Mutating a nanobody against Glu S.griseus protease inhibitor

This site on Glu S.griseus protease inhibitor, a protein from flowering plants, posed a mixed chemical problem. Leucine, isoleucine and valine side chains lay close to glutamates, an arginine and a lysine, across helix, strand and loop. A binder had to cover nonpolar surface without leaving the neighboring polar groups stripped of water and short of partners. All structures and outcomes here were computed rather than measured, with binding predicted from a model's assessment of the interface.

Target sequence: MTDVCSDTGKSSWPELVGISGEVAVQIIVRENPKVRSTIVKEGMMVTMDFRCDRVRVWVDKYGIVKDIPQIG

Starting nanobody (VHH): QVQLQESGGGLVQAGGSLRLSCAASGSIPDILAMTWYRQAPGKQREWVATMFTDGDLLYASSVEGRFTLSRDNAKNTVYLQMNSLKPEDTAVYYCNLLTKSGPYWGQGTQVTVSS

Backbone model:
Amino acid sequence: MTDVCSDTGKSSWPELVGISGEVAVQIIVRENPKVRSTIVKEGMMVTMDFRCDRVRVWVDKYGIVKDIPQIG
Amino acid sequence: QVQLQESGGGLVQAGGSLRLSCAASGSIPDILAMTWYRQAPGKQREWVATMFTDGDLLYASSVEGRFTLSRDNAKNTVYLQMNSLKPEDTAVYYCNLLTKSGPYWGQGTQVTVSS
């Protein structure tokens, strides 16, 4: 099962690694209006569930995107 | 190939103004945003302001109300008007062009604000 989310549009943003998380969340929602995006700082606790309408943007302590943002 | 050239930096007294330019040339892929970052000596690069392709603007809280983005559509150039400058604004300012194929960076322009 590689994709349980039908017709979600763009689902991954490898091009955003290394830029500001503030910019990244805005790009994500512009490119896929079906998702909500939030910044998650390293060390923060998050739920272990999977959502088709969410993109978490993991940032380092300086607010720079450290992992590829993707639906999950 | 994309080439970015920043200009307009210099030395200015506190309370003064500068206008930075970022000109893009070459074969430019699908543009998503143009962003200014800055980096002071011994510090990490800091986001300053972004213009998205739809024209929306976003500013860091430290510069909002003092800095203004604009663009010249005919010249593929984005400007950062910096007013009410403070010594804390001293940094190398970098232009970043975010495209669908990834980010491109300029070489930076020095801004020095004396007290």

Residues were numbered sequentially along each chain, not by an antibody scheme. In the starting model, binder Leu32, Phe52 and Leu98, from CDR1, CDR2 and CDR3 respectively, converged on target Ile27, while binder Asp54 and Asp56 formed salt bridges with target Arg30. From the framework, Tyr37 hydrogen-bonded to the backbone of target Ser20, Gln44 rested against target Tyr62, and Trp47 covered target Ser20, Glu22 and Val23. Each design was made by mutating the template, meaning the best nanobody up to that point.

Design 1 was Ala33Tyr/Asp56Glu. Ala33 in CDR1 had grazed target Ile27, and Asp56 in CDR2 had paired with target Arg30. The calculation strongly disfavored the combination and gave no reliable binding pose. Tyrosine may have been too bulky beside Ile27, although the longer acid at 56 could also have contributed.

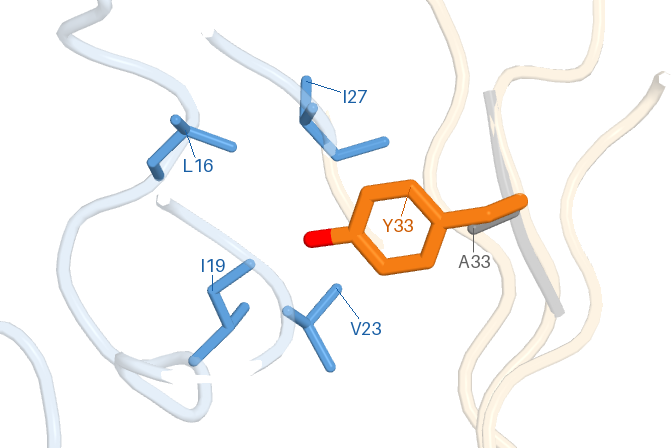
Ala33Tyr overlaid on the template pose, with the old side chain in gray, the new one in orange, and target Leu16, Ile19, Val23 and Ile27 in blue. Only one of the repeated predictions is pictured each time, with dashes for its possible hydrogen bonds; some don't hold up in repeat predictions, and the text doesn't count them.

Design 2, Phe52Asp, replaced the ring lying against target Gln26, Ile27 and Arg30. It was predicted to be severely damaging, and the nanobody could not be placed with confidence. Any attraction between aspartate and Arg30 apparently could not replace broad nonpolar contact with the helix.

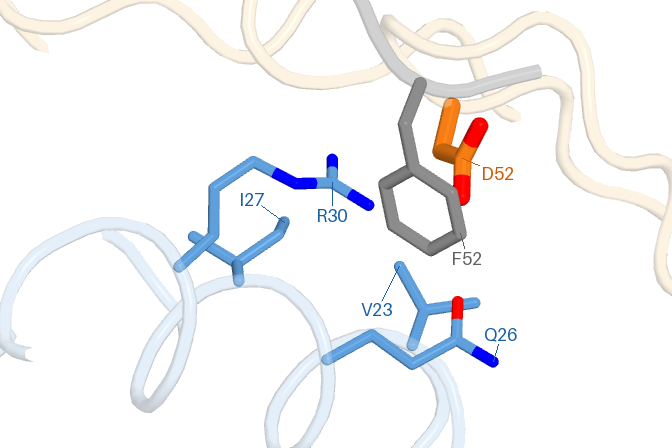
Phe52Asp beside target Val23, Gln26, Ile27 and Arg30.

In design 3, Leu58Thr changed a CDR2 residue that only brushed target Glu22 and Gln26. The mutation was expected to reduce affinity. Threonine retained just the faint contact with Gln26, suggesting that leucine's reach was useful even at the rim.

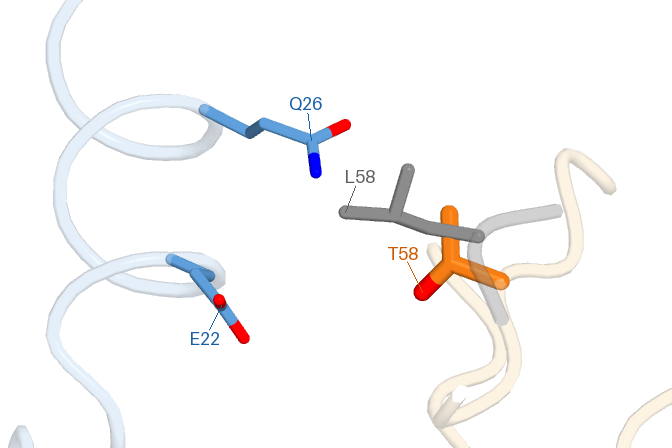
Leu58Thr with target Glu22 and Gln26.

Design 4, Phe52Leu/Gly102His, altered the ring on the target helix and a CDR3 glycine that skimmed target Glu15. It was disfavored by the calculation. Leu52 kept target Arg30 but lost Gln26 and Ile27, and His102 found no lasting partner, though binder Leu58 now settled against Gln26. Poorer coverage of the helix was a plausible cause, inseparable here from the loss of glycine.

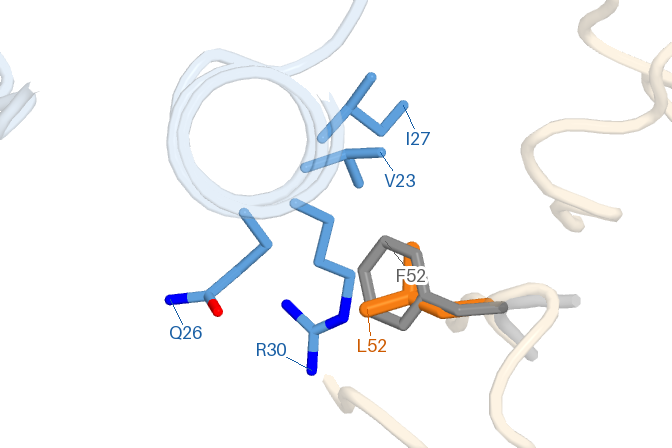
Phe52Leu facing target Val23, Gln26, Ile27 and Arg30.

Design 5, Leu32Ala/Phe52Val, shortened side chains that had both leaned on target Ile27. Affinity was expected to fall sharply. No dependable pose emerged, perhaps because too much nonpolar surface had been removed around that isoleucine at once.

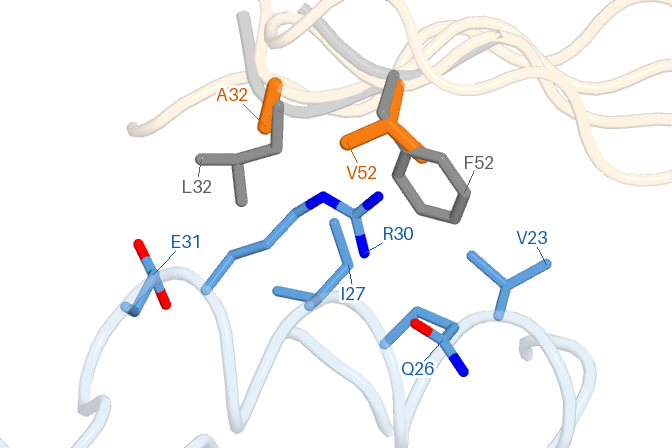
Leu32Ala/Phe52Val overlaid on the template pose, with target Val23, Gln26, Ile27, Arg30 and Glu31.

Design 6 placed Leu58Val at the light contact with target Glu22 and Gln26. The prediction was strongly unfavorable, and the binding mode became uncertain. Valine, like threonine, is shorter than leucine and branches next to the backbone, which may have suited this position poorly. The slight original contacts did not explain so large an effect.

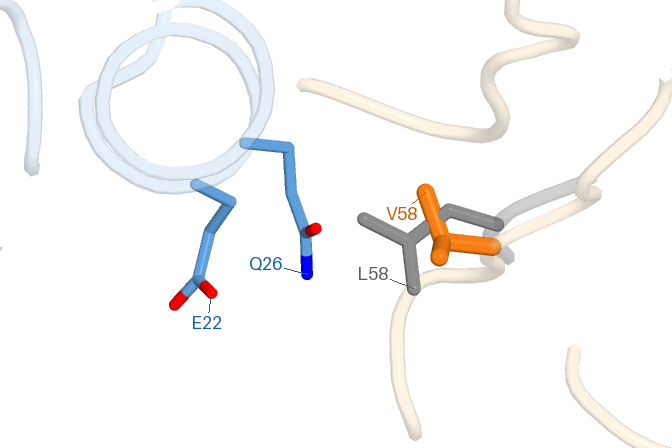
Leu58Val near target Glu22 and Gln26.

Design 7 was Thr99His/Pro103Leu, in CDR3. Both original residues had grazed target Glu15, and the proline also brushed Ile19. The pair was predicted to be damaging. Leu103 packed against Ile19, while His99 had no persistent target contact. The added packing seemingly failed to offset some cost, possibly in loop shape.

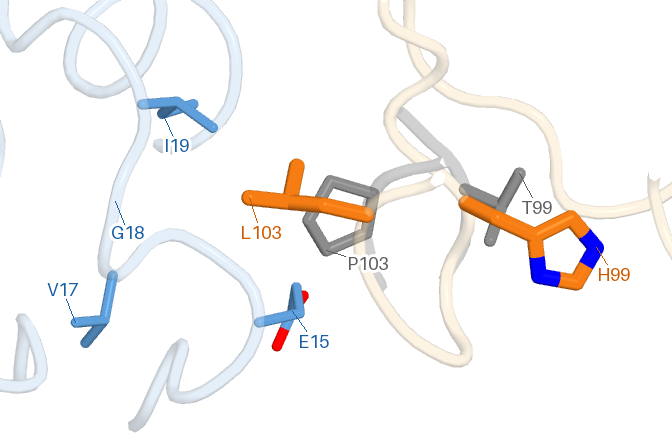
Thr99His/Pro103Leu alongside target Glu15, Val17, Gly18 and Ile19.

In design 8, Ala33Phe/Pro103Lys replaced the alanine bordering target Ile27 and the proline bordering target Glu15 and Ile19. It was heavily disfavored, with no trustworthy model of the complex. The result resembled design 1, consistent with crowding by a ring at 33, but a second mutation again clouded the attribution.

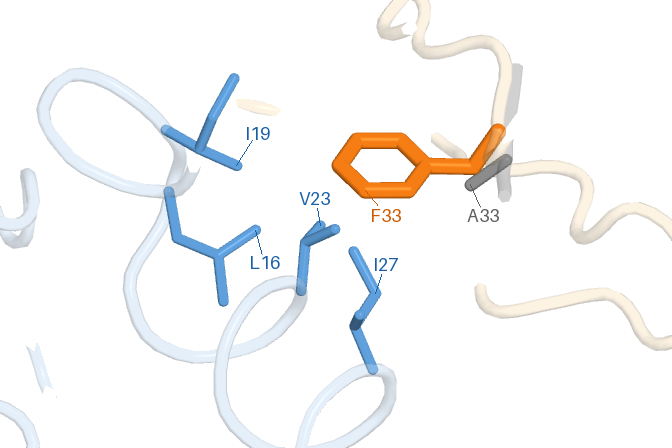
Ala33Phe among target Leu16, Ile19, Val23 and Ile27.

Design 9 carried Gly102Pro alone, at the marginal contact with target Glu15. It was expected to reduce affinity. Proline made no steady contact with the target. Since the design containing His102 had also lost ground, the loop may have depended on glycine's small size or backbone freedom.

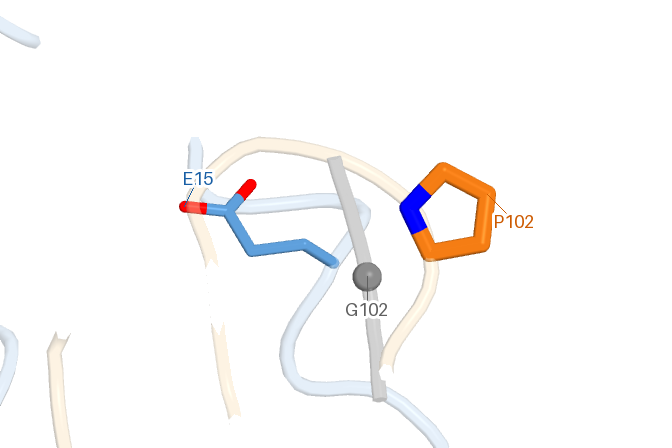
Gly102Pro and target Glu15.

Design 10 was Leu98Val/Pro103Asn. Leu98 had packed against target Leu16 and Ile27, whereas Pro103 hardly reached target Glu15 and Ile19. The calculation favored this design, and it became the template. Val98 contacted Ile19 and Ile27, and Asn103 lay against Ile19 while hydrogen-bonding to the backbone of target Glu15 and Val17. Binder Ala33 gained packing on Ile27, although binder Trp47 lost its packing on target Glu22. An amide can donate hydrogen bonds that proline cannot, and valine may have allowed a closer fit, but neither mutation was tested alone.

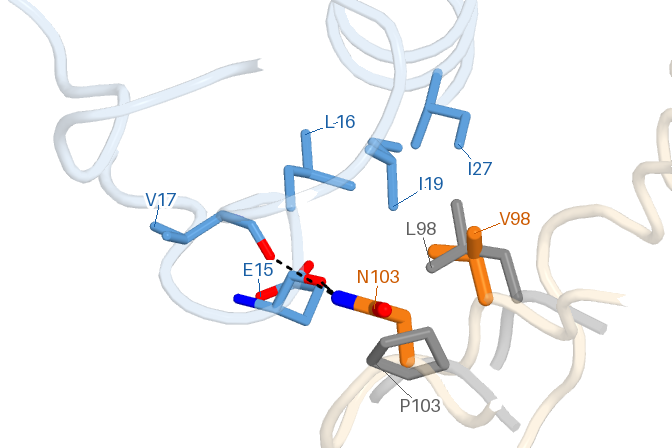
Leu98Val/Pro103Asn with target Glu15, Leu16, Val17, Ile19 and Ile27.

Design 11 introduced Phe52Pro into the new template, where the ring spanned target Val23, Gln26, Ile27 and Arg30. It was predicted to be highly damaging and yielded no convincing pose. Proline probably sacrificed coverage of the helix and may also have distorted CDR2.

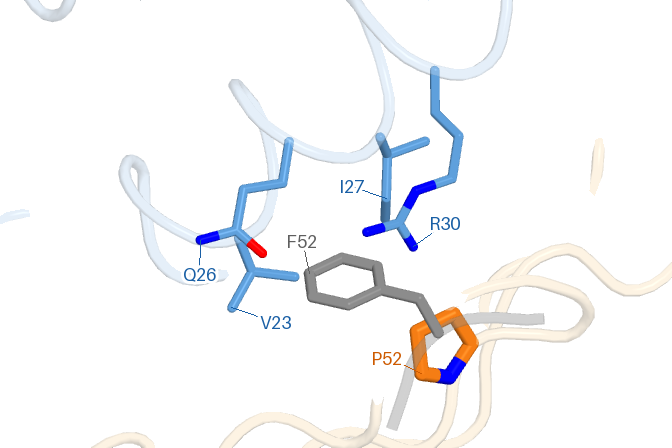
Phe52Pro opposite target Val23, Gln26, Ile27 and Arg30.

In design 12, Ala33Val/Ser101Asn changed the alanine now resting on target Ile27 and a CDR3 serine just within reach of target Glu15. Lower affinity was predicted. Each replacement kept its predecessor's contact, but binder Leu32 and Phe52 both lost their packing on Ile27. Even valine may have propped its neighbors away from the helix, in keeping with the results for designs bearing rings at 33.

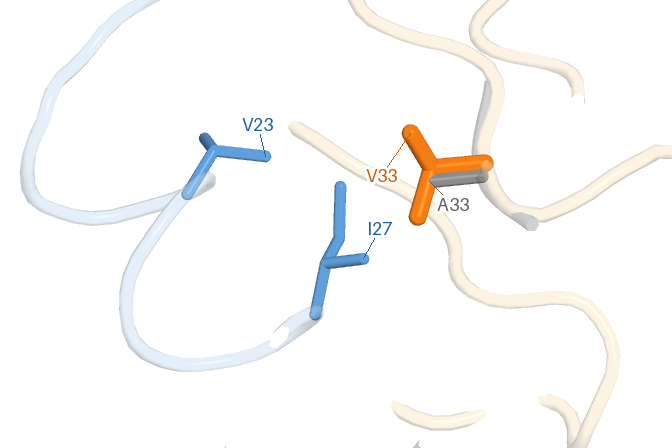
Ala33Val next to target Val23 and Ile27.

Design 13, Leu32Lys, replaced a leucine that in this template touched target Ile27 and Glu31. It was expected to enhance affinity and was carried forward. Lysine preserved those contacts, reached target Glu15, and formed salt bridges with Glu15 and Glu31. Its hydrocarbon stem likely stood in for leucine while its amine paired with the acids, apparently outweighing repulsion from nearby target Lys10.

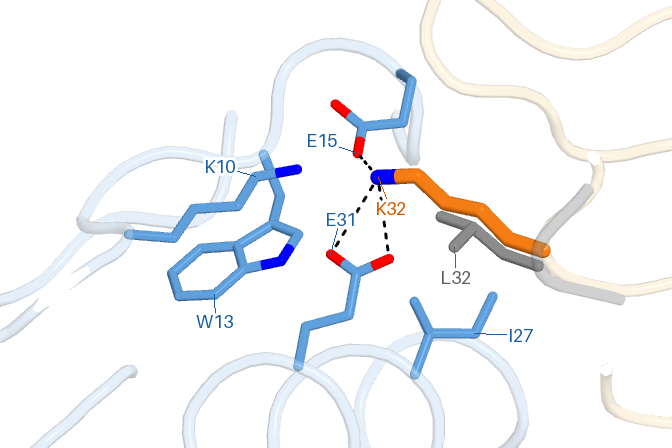
Leu32Lys with target Lys10, Trp13, Glu15, Ile27 and Glu31.

Design 14, Lys32Asn/Leu58Pro, exchanged the lysine bridging those glutamates and the leucine grazing target Gln26. The calculation disfavored it. Asn32 still touched target Ile27 and hydrogen-bonded to Glu31, but the salt bridges were gone. Pro58 had no stable contact, and binder Trp47 lost target Val23. Either the missing charge or a backbone disturbance from proline could have been responsible.

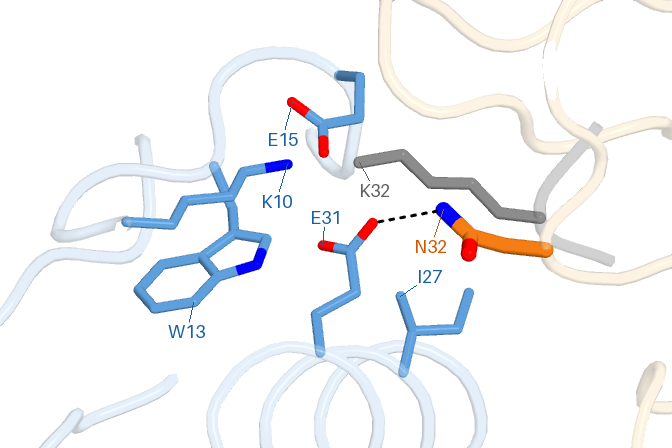
Lys32Asn with target Lys10, Trp13, Glu15, Ile27 and Glu31.

In design 15, Phe52Trp enlarged the ring covering target Val23, Gln26, Ile27 and Arg30. A large loss of affinity was predicted. Tryptophan retained Gln26 and Arg30 but gave up the nonpolar Val23 and Ile27. Together with the smaller replacements, this suggested that the site selected for phenylalanine's particular shape, and that aromatic character alone was insufficient.

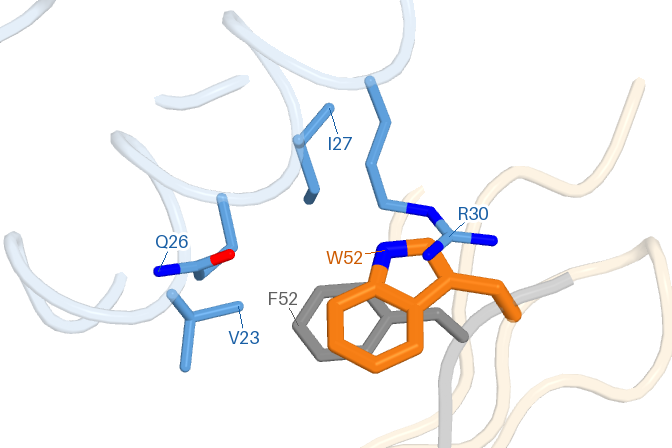
Phe52Trp beside target Val23, Gln26, Ile27 and Arg30.

Design 16 was Ala33Tyr/Asn103Phe. Ala33 had packed against target Ile27, and Asn103 had bonded to the target backbone at Glu15 and Val17. The pair was strongly disfavored, leaving no credible pose. Phenylalanine cannot supply those side-chain hydrogen bonds, and tyrosine may again have crowded position 33, so both were suspect.

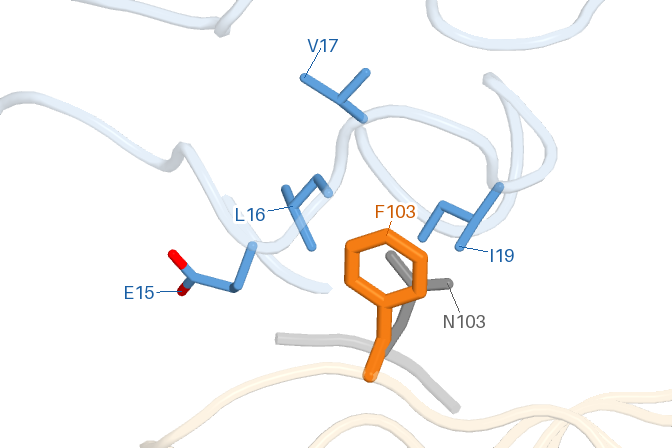
Asn103Phe overlaid on the template pose, with target Glu15, Leu16, Val17 and Ile19.

Design 17, Val98Met, lengthened the side chain seated against target Ile19 and Ile27. It was predicted to be very damaging. Methionine kept those contacts and added target Leu16, but binder Asn103 lost its hydrogen bond to target Val17 and its packing on Ile19. The longer residue probably displaced that part of CDR3, so that extra contact at one position came at another's expense.

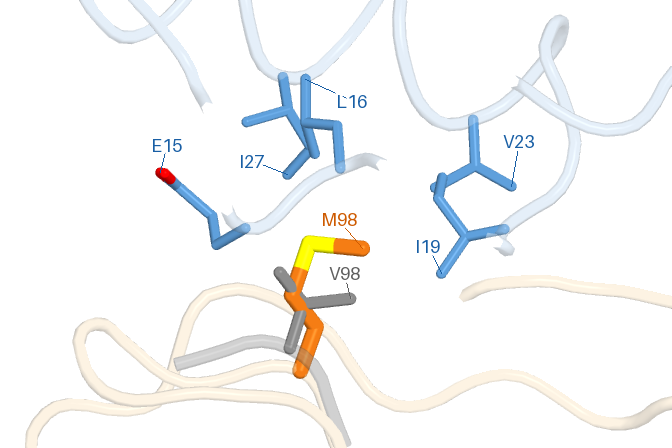
Val98Met among target Glu15, Leu16, Ile19, Val23 and Ile27.

In design 18, Thr50Val swapped a hydroxyl for a methyl on a CDR2 residue lying against target Val23. The mutation was predicted to be advantageous and joined the template. Val50 itself only grazed Val23, but binder Trp47 gained packing and a hydrogen bond with target Glu22, and binder Leu58 packed against target Gln26. The benefit therefore seemed indirect, arising from how the neighboring side chains settled.

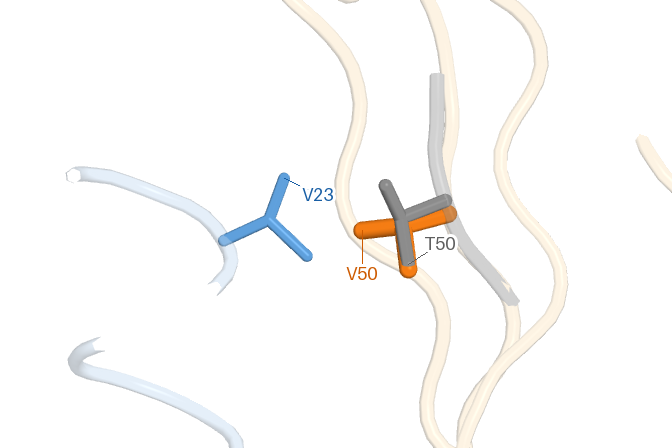
Thr50Val and target Val23.

Design 19, Thr53Asp, added a negative charge at a CDR2 position with no regular target contact. It was predicted to be tolerated, with essentially no change, and the template was retained. Aspartate likewise found no partner, presumably because this position lay outside the interface.

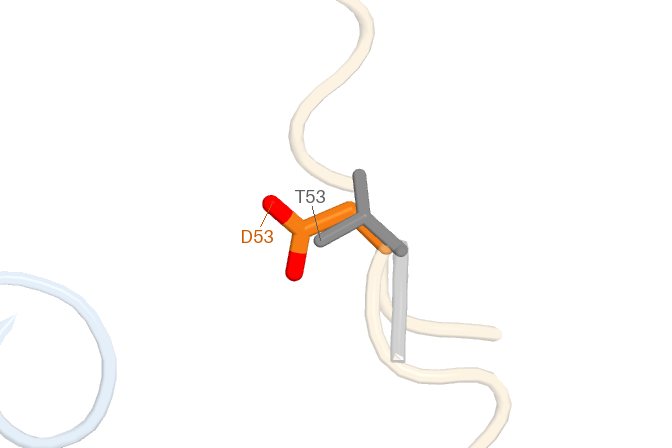
Thr53Asp, with no target residue close enough to be drawn.

The best design overall was design 18, which carried Leu32Lys/Thr50Val/Leu98Val/Pro103Asn. The calculation favored it by a wide margin over the starting nanobody, and its interface was modelled with confidence.

Final nanobody: QVQLQESGGGLVQAGGSLRLSCAASGSIPDIKAMTWYRQAPGKQREWVAVMFTDGDLLYASSVEGRFTLSRDNAKNTVYLQMNSLKPEDTAVYYCNLVTKSGNYWGQGTQVTVSS

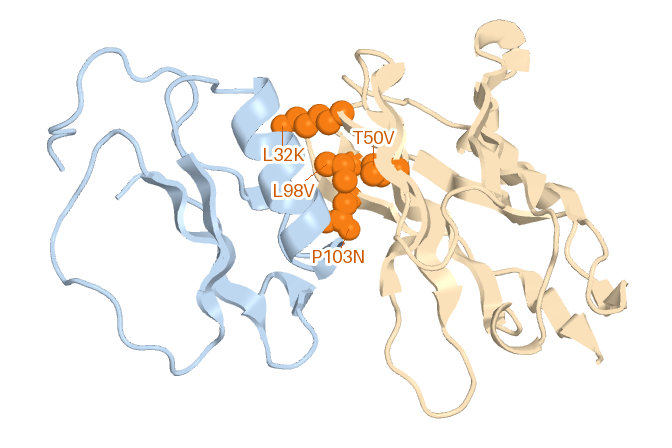
The whole final complex, with the target in pale blue, the binder in pale orange, and the side chains of Leu32Lys/Thr50Val/Leu98Val/Pro103Asn as orange spheres.

Taken together, the predictions favored a closely fitted nonpolar center over target Ile19, Val23 and Ile27. On the binder, this meant phenylalanine at 52 to lie along the helix, alanine at 33 against Ile27, and a compact valine at 98. Valine was preferred to threonine at 50, apparently through its neighbors, and leucine at 58 reached target Gln26. The framework residues Tyr37, Gln44 and Trp47 also took part in the final interface, although their importance was never tested by mutation.

Around that center, the predictions favored polar side chains matched to particular partners. Binder Lys32 paired with target Glu15 and Glu31, and binder Asp54 and Asp56 paired with target Arg30. Binder Asn103, introduced together with Val98, supplied hydrogen bonds to the target backbone at Glu15 and Val17.

The calculations argued against shrinking or enlarging binder Phe52, lengthening Val98 to methionine, shortening Leu58, or putting proline in place of Gly102. Every design with a larger residue at 33 was also disfavored, though each carried a second mutation. Added bulk was not rewarded at this site, where the best predicted binding came from a snug center, complementary charges at the rim, and hydrogen bonds to the target's exposed backbone.